# Mutating a nanobody against bacterial 5-hydroxyisourate hydrolase

Target, bacterial 5-hydroxyisourate hydrolase: MISTHVLDVSIGRPAPGMRVTASRVEDTRRSTIAADVTDSEGRVRELVPDMALVGGGVFELTFETGTYFSARGVTHFHPRVTVTIEVADPSQHYHVPVLVSPFGYTTYRGS

Starting nanobody, numbered sequentially along the chain: QVQLVESGGGSVQAGGSLRLSCAASGKTSGFDFYGWFRQAPGKEREGVAALALKNGEQYYADSVKGRFTVSLDNAKNTVYLQMNSLKPEDTALYYCAAMRLALGSDGPEETETYWGQGTQVTVSA

Folding the sequences together gives this model.
Amino acid sequence: MISTHVLDVSIGRPAPGMRVTASRVEDTRRSTIAADVTDSEGRVRELVPDMALVGGGVFELTFETGTYFSARGVTHFHPRVTVTIEVADPSQHYHVPVLVSPFGYTTYRGS
Amino acid sequence: QVQLVESGGGSVQAGGSLRLSCAASGKTSGFDFYGWFRQAPGKEREGVAALALKNGEQYYADSVKGRFTVSLDNAKNTVYLQMNSLKPEDTALYYCAAMRLALGSDGPEETETYWGQGTQVTVSA
Repeated sequence: MISTHVLDVSIGRPAPGMRVTASRVEDTRRSTIAADVTDSEGRVRELVPDMALVGGGVFELTFETGTYFSARGVTHFHPRVTVTIEVADPSQHYHVPVLVSPFGYTTYRGS
Repeated sequence: QVQLVESGGGSVQAGGSLRLSCAASGKTSGFDFYGWFRQAPGKEREGVAALALKNGEQYYADSVKGRFTVSLDNAKNTVYLQMNSLKPEDTALYYCAAMRLALGSDGPEETETYWGQGTQVTVSA
């Protein structure tokens, strides 16, 4: 299972209402497998369910940061942020937080 | 409203075969995945097989690769799990699942997941 948490570090608060999609990446193909919107605490507690991770592989998480900042009237650089991860063991929990600002971001594997 | 009903479970000797069926009813159009899961006594539920409907790709857990095959009959809205060369370790409650990406004005917005009630598979040594 994959979960995420988005913090808007420009204001030191969670980023609610952000669209997040996940895609499975294979050779020449990318397929959207999951989607959700961050809650009032900036979280998606179950973004990618276990069914969509069967077989493991490479996945991309796309955060619609541009629409988030545009809705708030904030000038920004990234139309969206994409984070690529590898899932070797589909039974594990993968938490992928993103710290976002108008002109930068940081991501890591959390817990 | 979506309902998933599994059938075809039962008891079989090791080395045998079973075919599970999962009939989907209700608002079944627009599913993106069907999946099969299993839960053995005292273990966590694990993904066994998945079928991506958009491109027809099939995914399998390493423990069942080469022995199990997932397939779909679109006309019947029925997904199958063909289980060959069964082992005692395959003994579990088997669940069907389906997933839909609900669309918003700007593309996919939410993932909807549906579960069946499960069907028991028992493989004796």

All structures and binding effects described here were computed, and none was measured.

Step 1. The starting nanobody received p.Ala102Pro + p.Thr111Asn in CDR3. Ala102 had no steady target contact, while Thr111 hydrogen-bonded to the backbone of target Ala35. Predicted binding was greatly improved, and this became the working design. Pro102 grazed target Ala35, and Asn111 hydrogen-bonded to target Glu46 instead of Ala35. Binder Phe33 and Leu103 gained packing, although Tyr59 lost a hydrogen bond. Proline may have stiffened the loop while the amide suited the acidic partner, but neither mutation was tested alone.

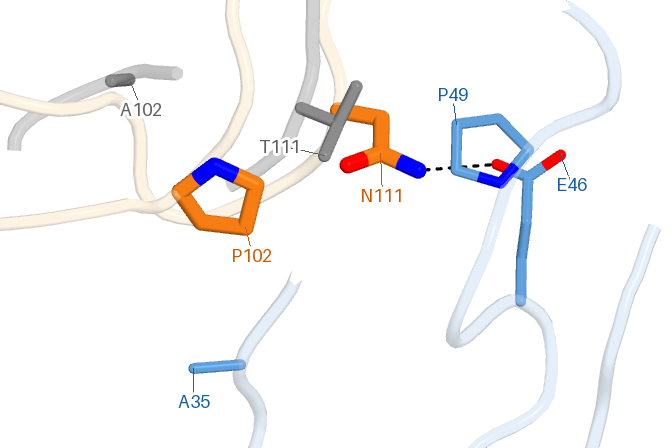
The p.Ala102Pro + p.Thr111Asn sites near target Ala35, Glu46 and Pro49, with old side chains gray (overlaid on the new pose), new ones orange and target residues blue. Here and below, any dashes link polar atoms that lie close in one sampled model; only those that persist from model to model count as bonds in the text.

Step 2. The mutation p.Asn111Asp altered the residue that hydrogen-bonded to target Glu46. Predicted affinity was far lower, and Asn111 stayed. Aspartate is similar in shape, but it placed a negative charge beside Glu46, probably turning a hydrogen bond into repulsion.

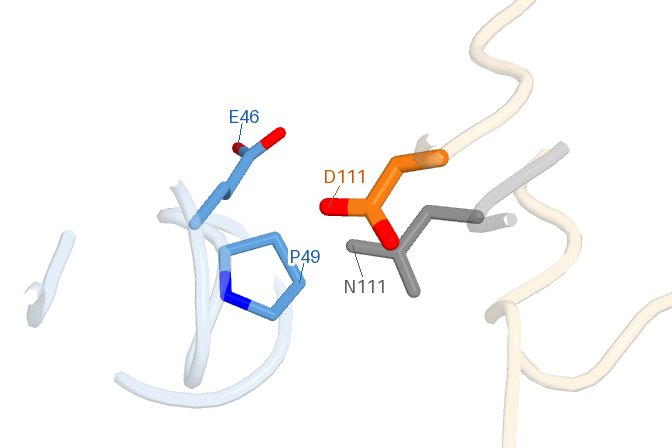
The p.Asn111Asp site with target Glu46 and Pro49.

Step 3. In CDR1, p.Gly35Val added a side chain where glycine lightly touched target Met51. This was computed to be highly unfavorable and was discarded. No reliable binding pose emerged, so the reason was uncertain, but valine may have crowded the space Met51 needed.

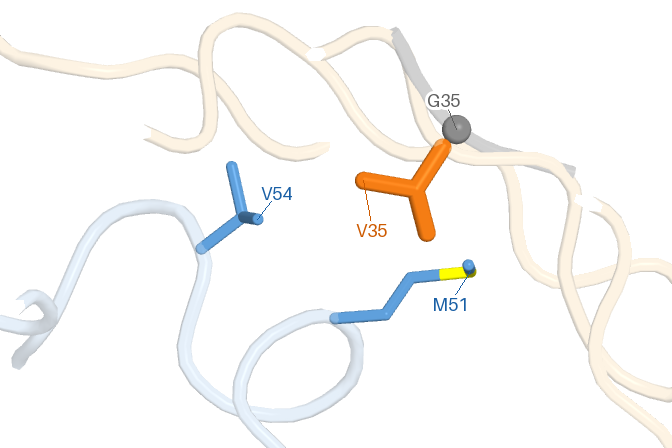
The p.Gly35Val variant overlaid on the earlier pose, with target Met51 and Val54.

Step 4. In CDR2, p.Ala50Gly removed a methyl group that rested against target Val54. Predicted binding was sharply reduced, so alanine was retained. The variant could not be placed confidently on the target. Losing a nonpolar contact and loosening the backbone were both plausible causes.

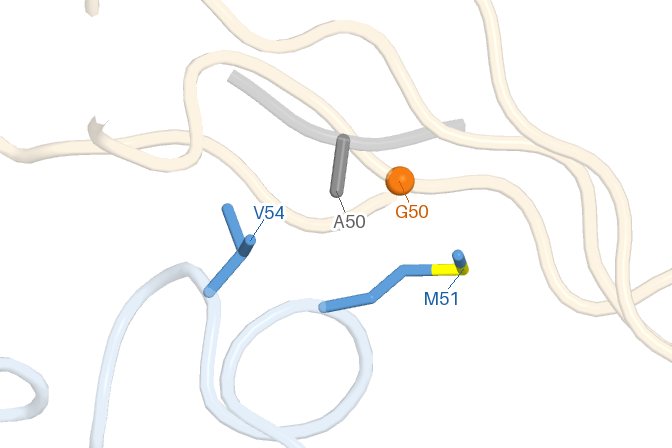
The p.Ala50Gly site with target Met51 and Val54.

Step 5. Next, p.Leu101Tyr replaced a CDR3 leucine that packed against target Pro49. The mutation was predicted to impair binding and was dropped. Tyrosine still met Pro49 and also reached target Ala34, so the contacts did not explain the loss.

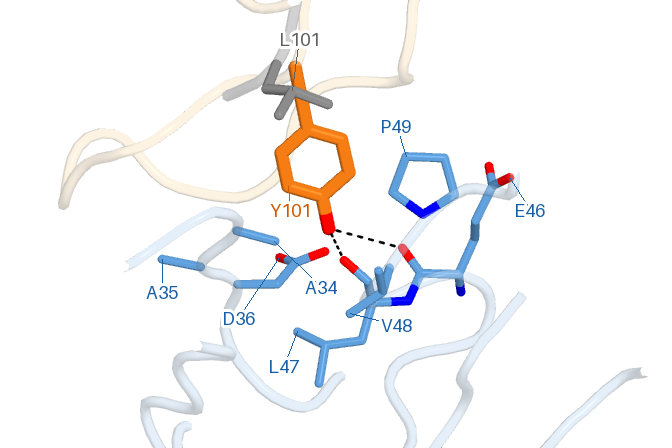
The p.Leu101Tyr site with target Ala34, Pro49 and their neighbors.

Step 6. This step combined p.Phe33Arg + p.Glu57Ile. In CDR1, Phe33 lay against target Met51 and Ala52. In CDR2, Glu57 formed a salt bridge with target Arg29 but sat near the like-charged target Glu26. Predicted binding was essentially unchanged, and neither mutation was kept. Arg33 held only Met51, Ile57 packed against Arg29, and binder Tyr59 regained a hydrogen bond to Glu26. Relief of repulsion may have offset the lost interactions, though the separate effects were unknown.

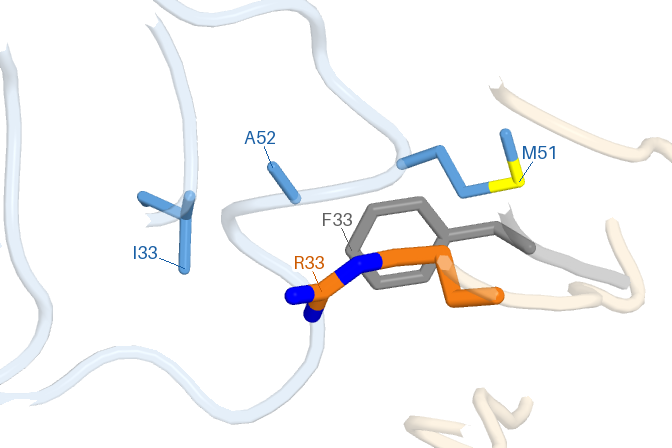
The p.Phe33Arg site with target Ile33, Met51 and Ala52.

Step 7. The mutation p.Met99Val shortened a CDR3 side chain that contacted target Pro49 and Met51. Predicted affinity was higher, and Val99 entered the working design. Valine kept both partners, while binder Ala50, Leu101 and Pro102 gained packing against target Met51, Ala34 and Asp36, respectively. A compact, less flexible side chain may have let its neighbors settle closer.

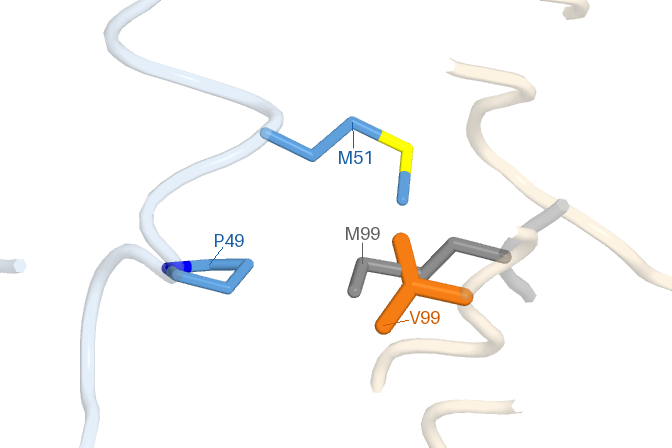
The p.Met99Val site with target Pro49 and Met51.

Step 8. Two CDR3 residues were enlarged by p.Ala97Met + p.Val99Leu. Ala97 had only brushed target Met51, and Val99 had packed against target Pro49 and Met51. The pair was predicted to be deleterious and was set aside. Met97 pressed against Met51 and Leu99 kept valine's partners, but binder Leu101 and Pro102 lost the packing gained in step 7. Despite new contacts elsewhere, the combined bulk may have displaced the loop.

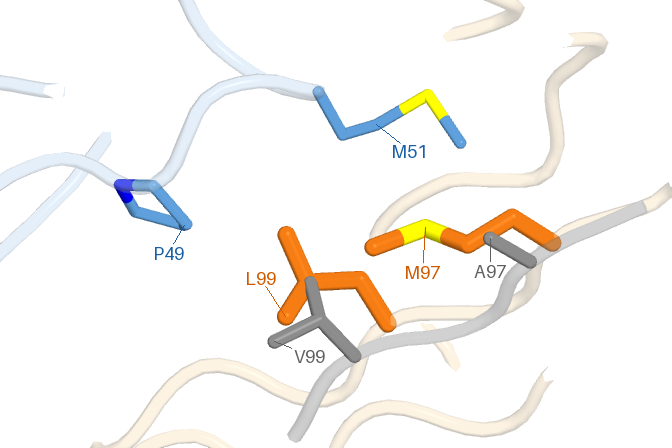
The p.Ala97Met + p.Val99Leu sites with target Pro49 and Met51.

Step 9. Farther along CDR3, p.Gly107Val replaced a glycine with no consistent target contact. Predicted binding was improved, and the mutation was carried forward. Valine itself only skimmed target Asp36 and Val37. However, binder Pro108 now packed against target Val37 and Asp39, and binder Glu109 gained a backbone hydrogen bond to Asp36. The benefit was probably indirect, with valine restricting the loop to a shape that suited this strand.

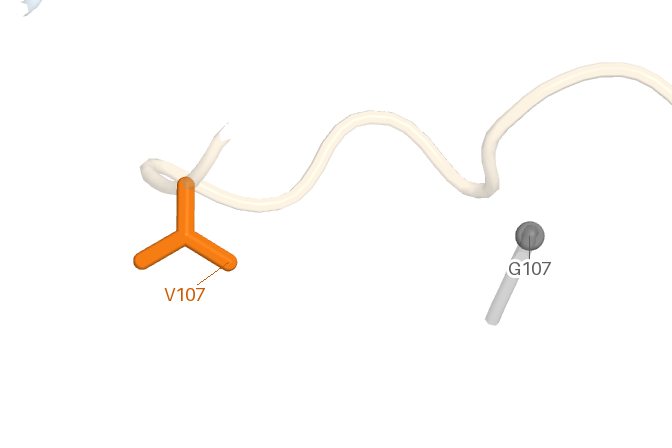
The p.Gly107Val site, with the old binder overlaid on the new pose and no target residue near enough to draw.

Step 10. With p.Ala97Asn, a polar side chain replaced the alanine at the edge of target Met51. The change was predicted to be neutral and was not adopted. Asn97 packed against Met51, but the cost of burying an amide may have cancelled the gain. Binder Glu57 also sat near the like-charged target Glu26 again.

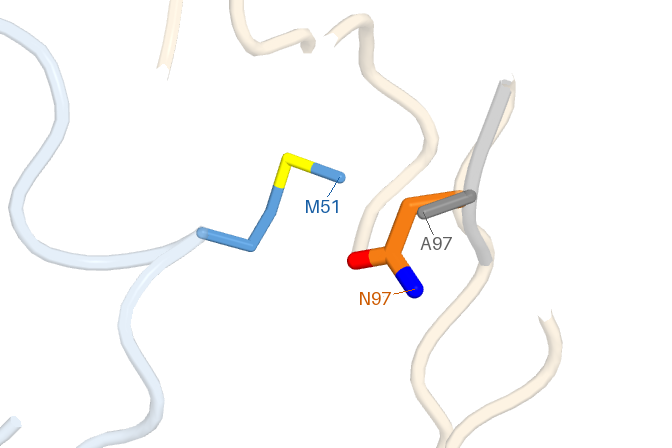
The p.Ala97Asn site with target Met51.

Step 11. The mutation p.Gly35Trp returned to the CDR1 glycine that grazed target Met51. It was predicted to be strongly deleterious, and Gly35 remained. As with valine, no dependable pose was found. Together, the two variants suggested that this position had little room for a side chain.

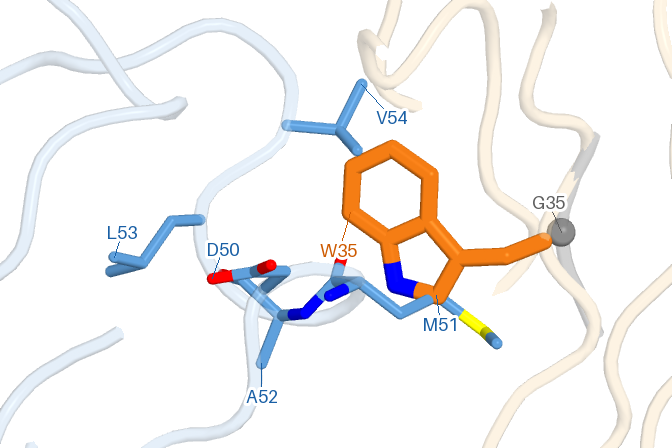
The p.Gly35Trp variant overlaid on the earlier pose, with target Asp50 through Val54.

Step 12. In CDR3, p.Ser105Asp changed a serine in slight contact with target Arg19 and Val37. Predicted affinity was about the same, so serine was kept. Binder Asp105 and Gly104 made backbone hydrogen bonds to Arg19, but no salt bridge appeared. Such peripheral bonds may simply have replaced bonds to water.

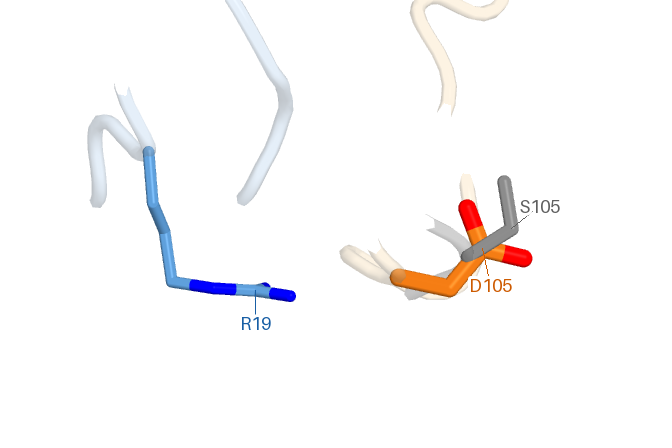
The p.Ser105Asp site with target Arg19.

Step 13. The mutation p.Phe33Leu removed a CDR1 ring that spanned target Ile33, Met51 and Ala52. It was computed to be unfavorable, leaving the working design as it was. Leucine kept Met51 and Ala52 but missed Ile33, and binder Leu101 lost target Ala34. The smaller side chain probably covered this nonpolar patch less well. Arginine had been tolerated here, but only alongside another mutation in an earlier design.

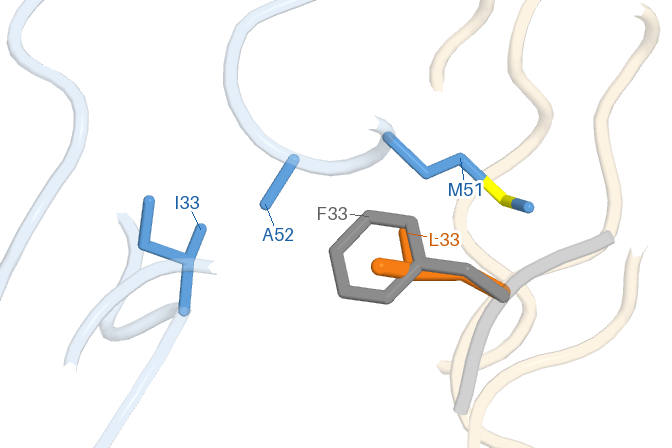
The p.Phe33Leu site with target Ile33, Met51 and Ala52.

Step 14. In CDR2, p.Glu57Trp replaced a glutamate that by now made only slight contact with target Arg29. Predicted binding was greatly reduced, and the mutation was discarded. The nanobody adopted a different pose, with Trp57 against target Val9, Gly104, Tyr105 and Thr106. Since isoleucine had been tolerated in step 6, tryptophan's bulk seemed a likelier cause than the lost charge.

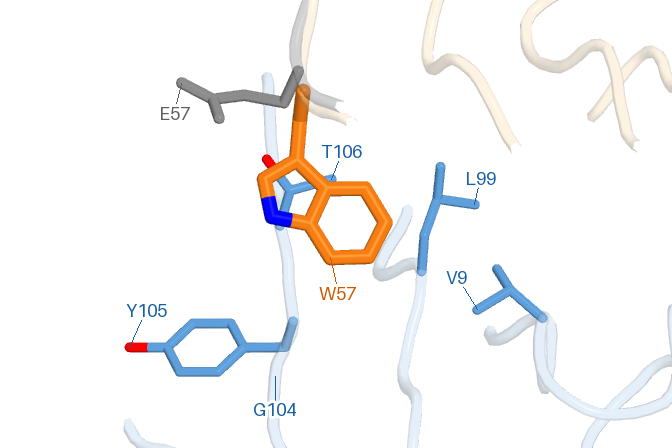
The p.Glu57Trp site with target Val9 and Gly104 through Thr106, the old binder overlaid on the new pose.

Step 15. The CDR1 mutation p.Tyr34His exchanged a ring that touched target Met51 only lightly. Predicted binding was effectively unchanged, and Tyr34 stayed. Histidine made the same marginal contact, suggesting that the interface depended little on which ring sat here.

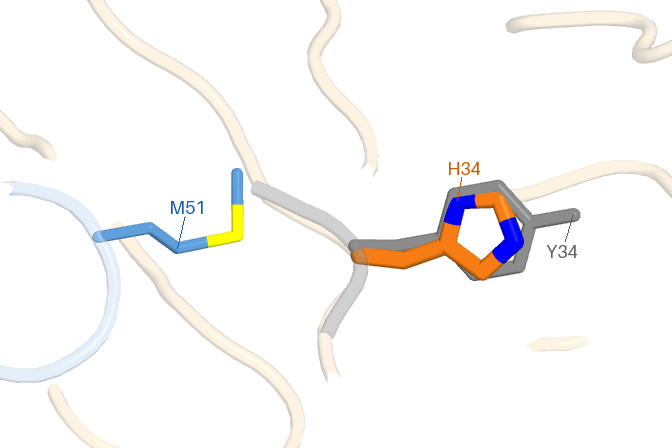
The p.Tyr34His site with target Met51.

Step 16. In CDR3, p.Pro108Asn replaced the proline lying against target Val37 and Asp39. Predicted affinity was lower, so proline was retained. Asn108 hydrogen-bonded to target Asp36, Val37, Asp39 and Arg45, largely through backbone atoms. These bonds did not explain the loss, but they may have been worth less than proline's rigidity and nonpolar surface.

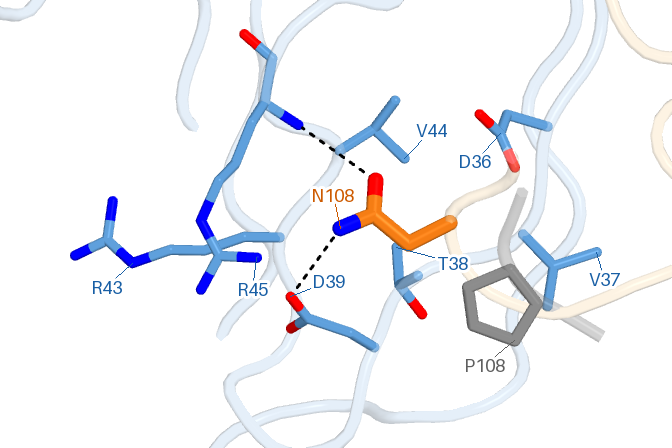
The p.Pro108Asn site with target Asp36 through Asp39 and Arg43 through Arg45.

Step 17. This step paired p.Val99Leu + p.Ser105Gly. Val99 packed against target Met51, while Ser105 brushed target Arg19 and Val37. The combination was predicted to be neutral and was not kept. Leu99 reached target Pro49 as well as Met51, and binder Gly104 and Gly105 made backbone hydrogen bonds to Arg19. Meanwhile, binder Phe33 lost target Ile33 and Leu101 lost target Ala34, so gains and losses may have balanced. Leucine's tolerance here pointed to Met97 as a possible cause in step 8, without proving it.

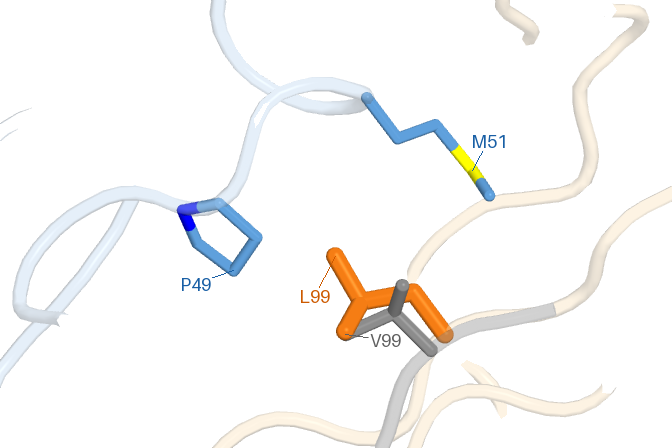
The p.Val99Leu site with target Pro49 and Met51.

The best design overall came from step 9 and carried p.Met99Val + p.Ala102Pro + p.Gly107Val + p.Thr111Asn. Its interface was modelled with confidence, and its predicted binding was far better than that of the starting nanobody.

Final sequence: QVQLVESGGGSVQAGGSLRLSCAASGKTSGFDFYGWFRQAPGKEREGVAALALKNGEQYYADSVKGRFTVSLDNAKNTVYLQMNSLKPEDTALYYCAAVRLPLGSDVPEENETYWGQGTQVTVSA

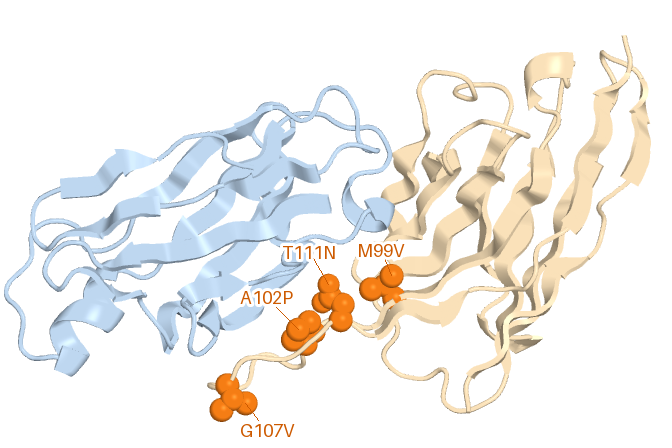
The whole final complex, with the target pale blue, the binder pale orange and the mutated side chains as orange spheres.

The predictions favored a close nonpolar fit around target Met51, supplied by binder Phe33, framework Phe37, Ala50 and a compact Val99. Binder Leu101 covered target Ala34 and Pro49, while Tyr59 lay against target Arg24 and Val54. Along the target strand from Asp36 to Asp39, they favored a seemingly more constrained CDR3, with Val107 preceding Pro108 and a backbone hydrogen bond from Glu109. Opposite target Glu46, they favored a neutral hydrogen-bond donor, Asn111, which had arrived together with Pro102.

In the binder, the predictions argued against a negative charge at position 111, added bulk at 35, large aromatics at 57 or 101, and enlarging 97 and 99 together. They also disfavored shrinking Phe33 or Ala50 and exchanging Pro108 for a polar residue. The substitutions tried at 34 and 105 made little predicted difference, and extra contacts alone did not reliably raise predicted affinity.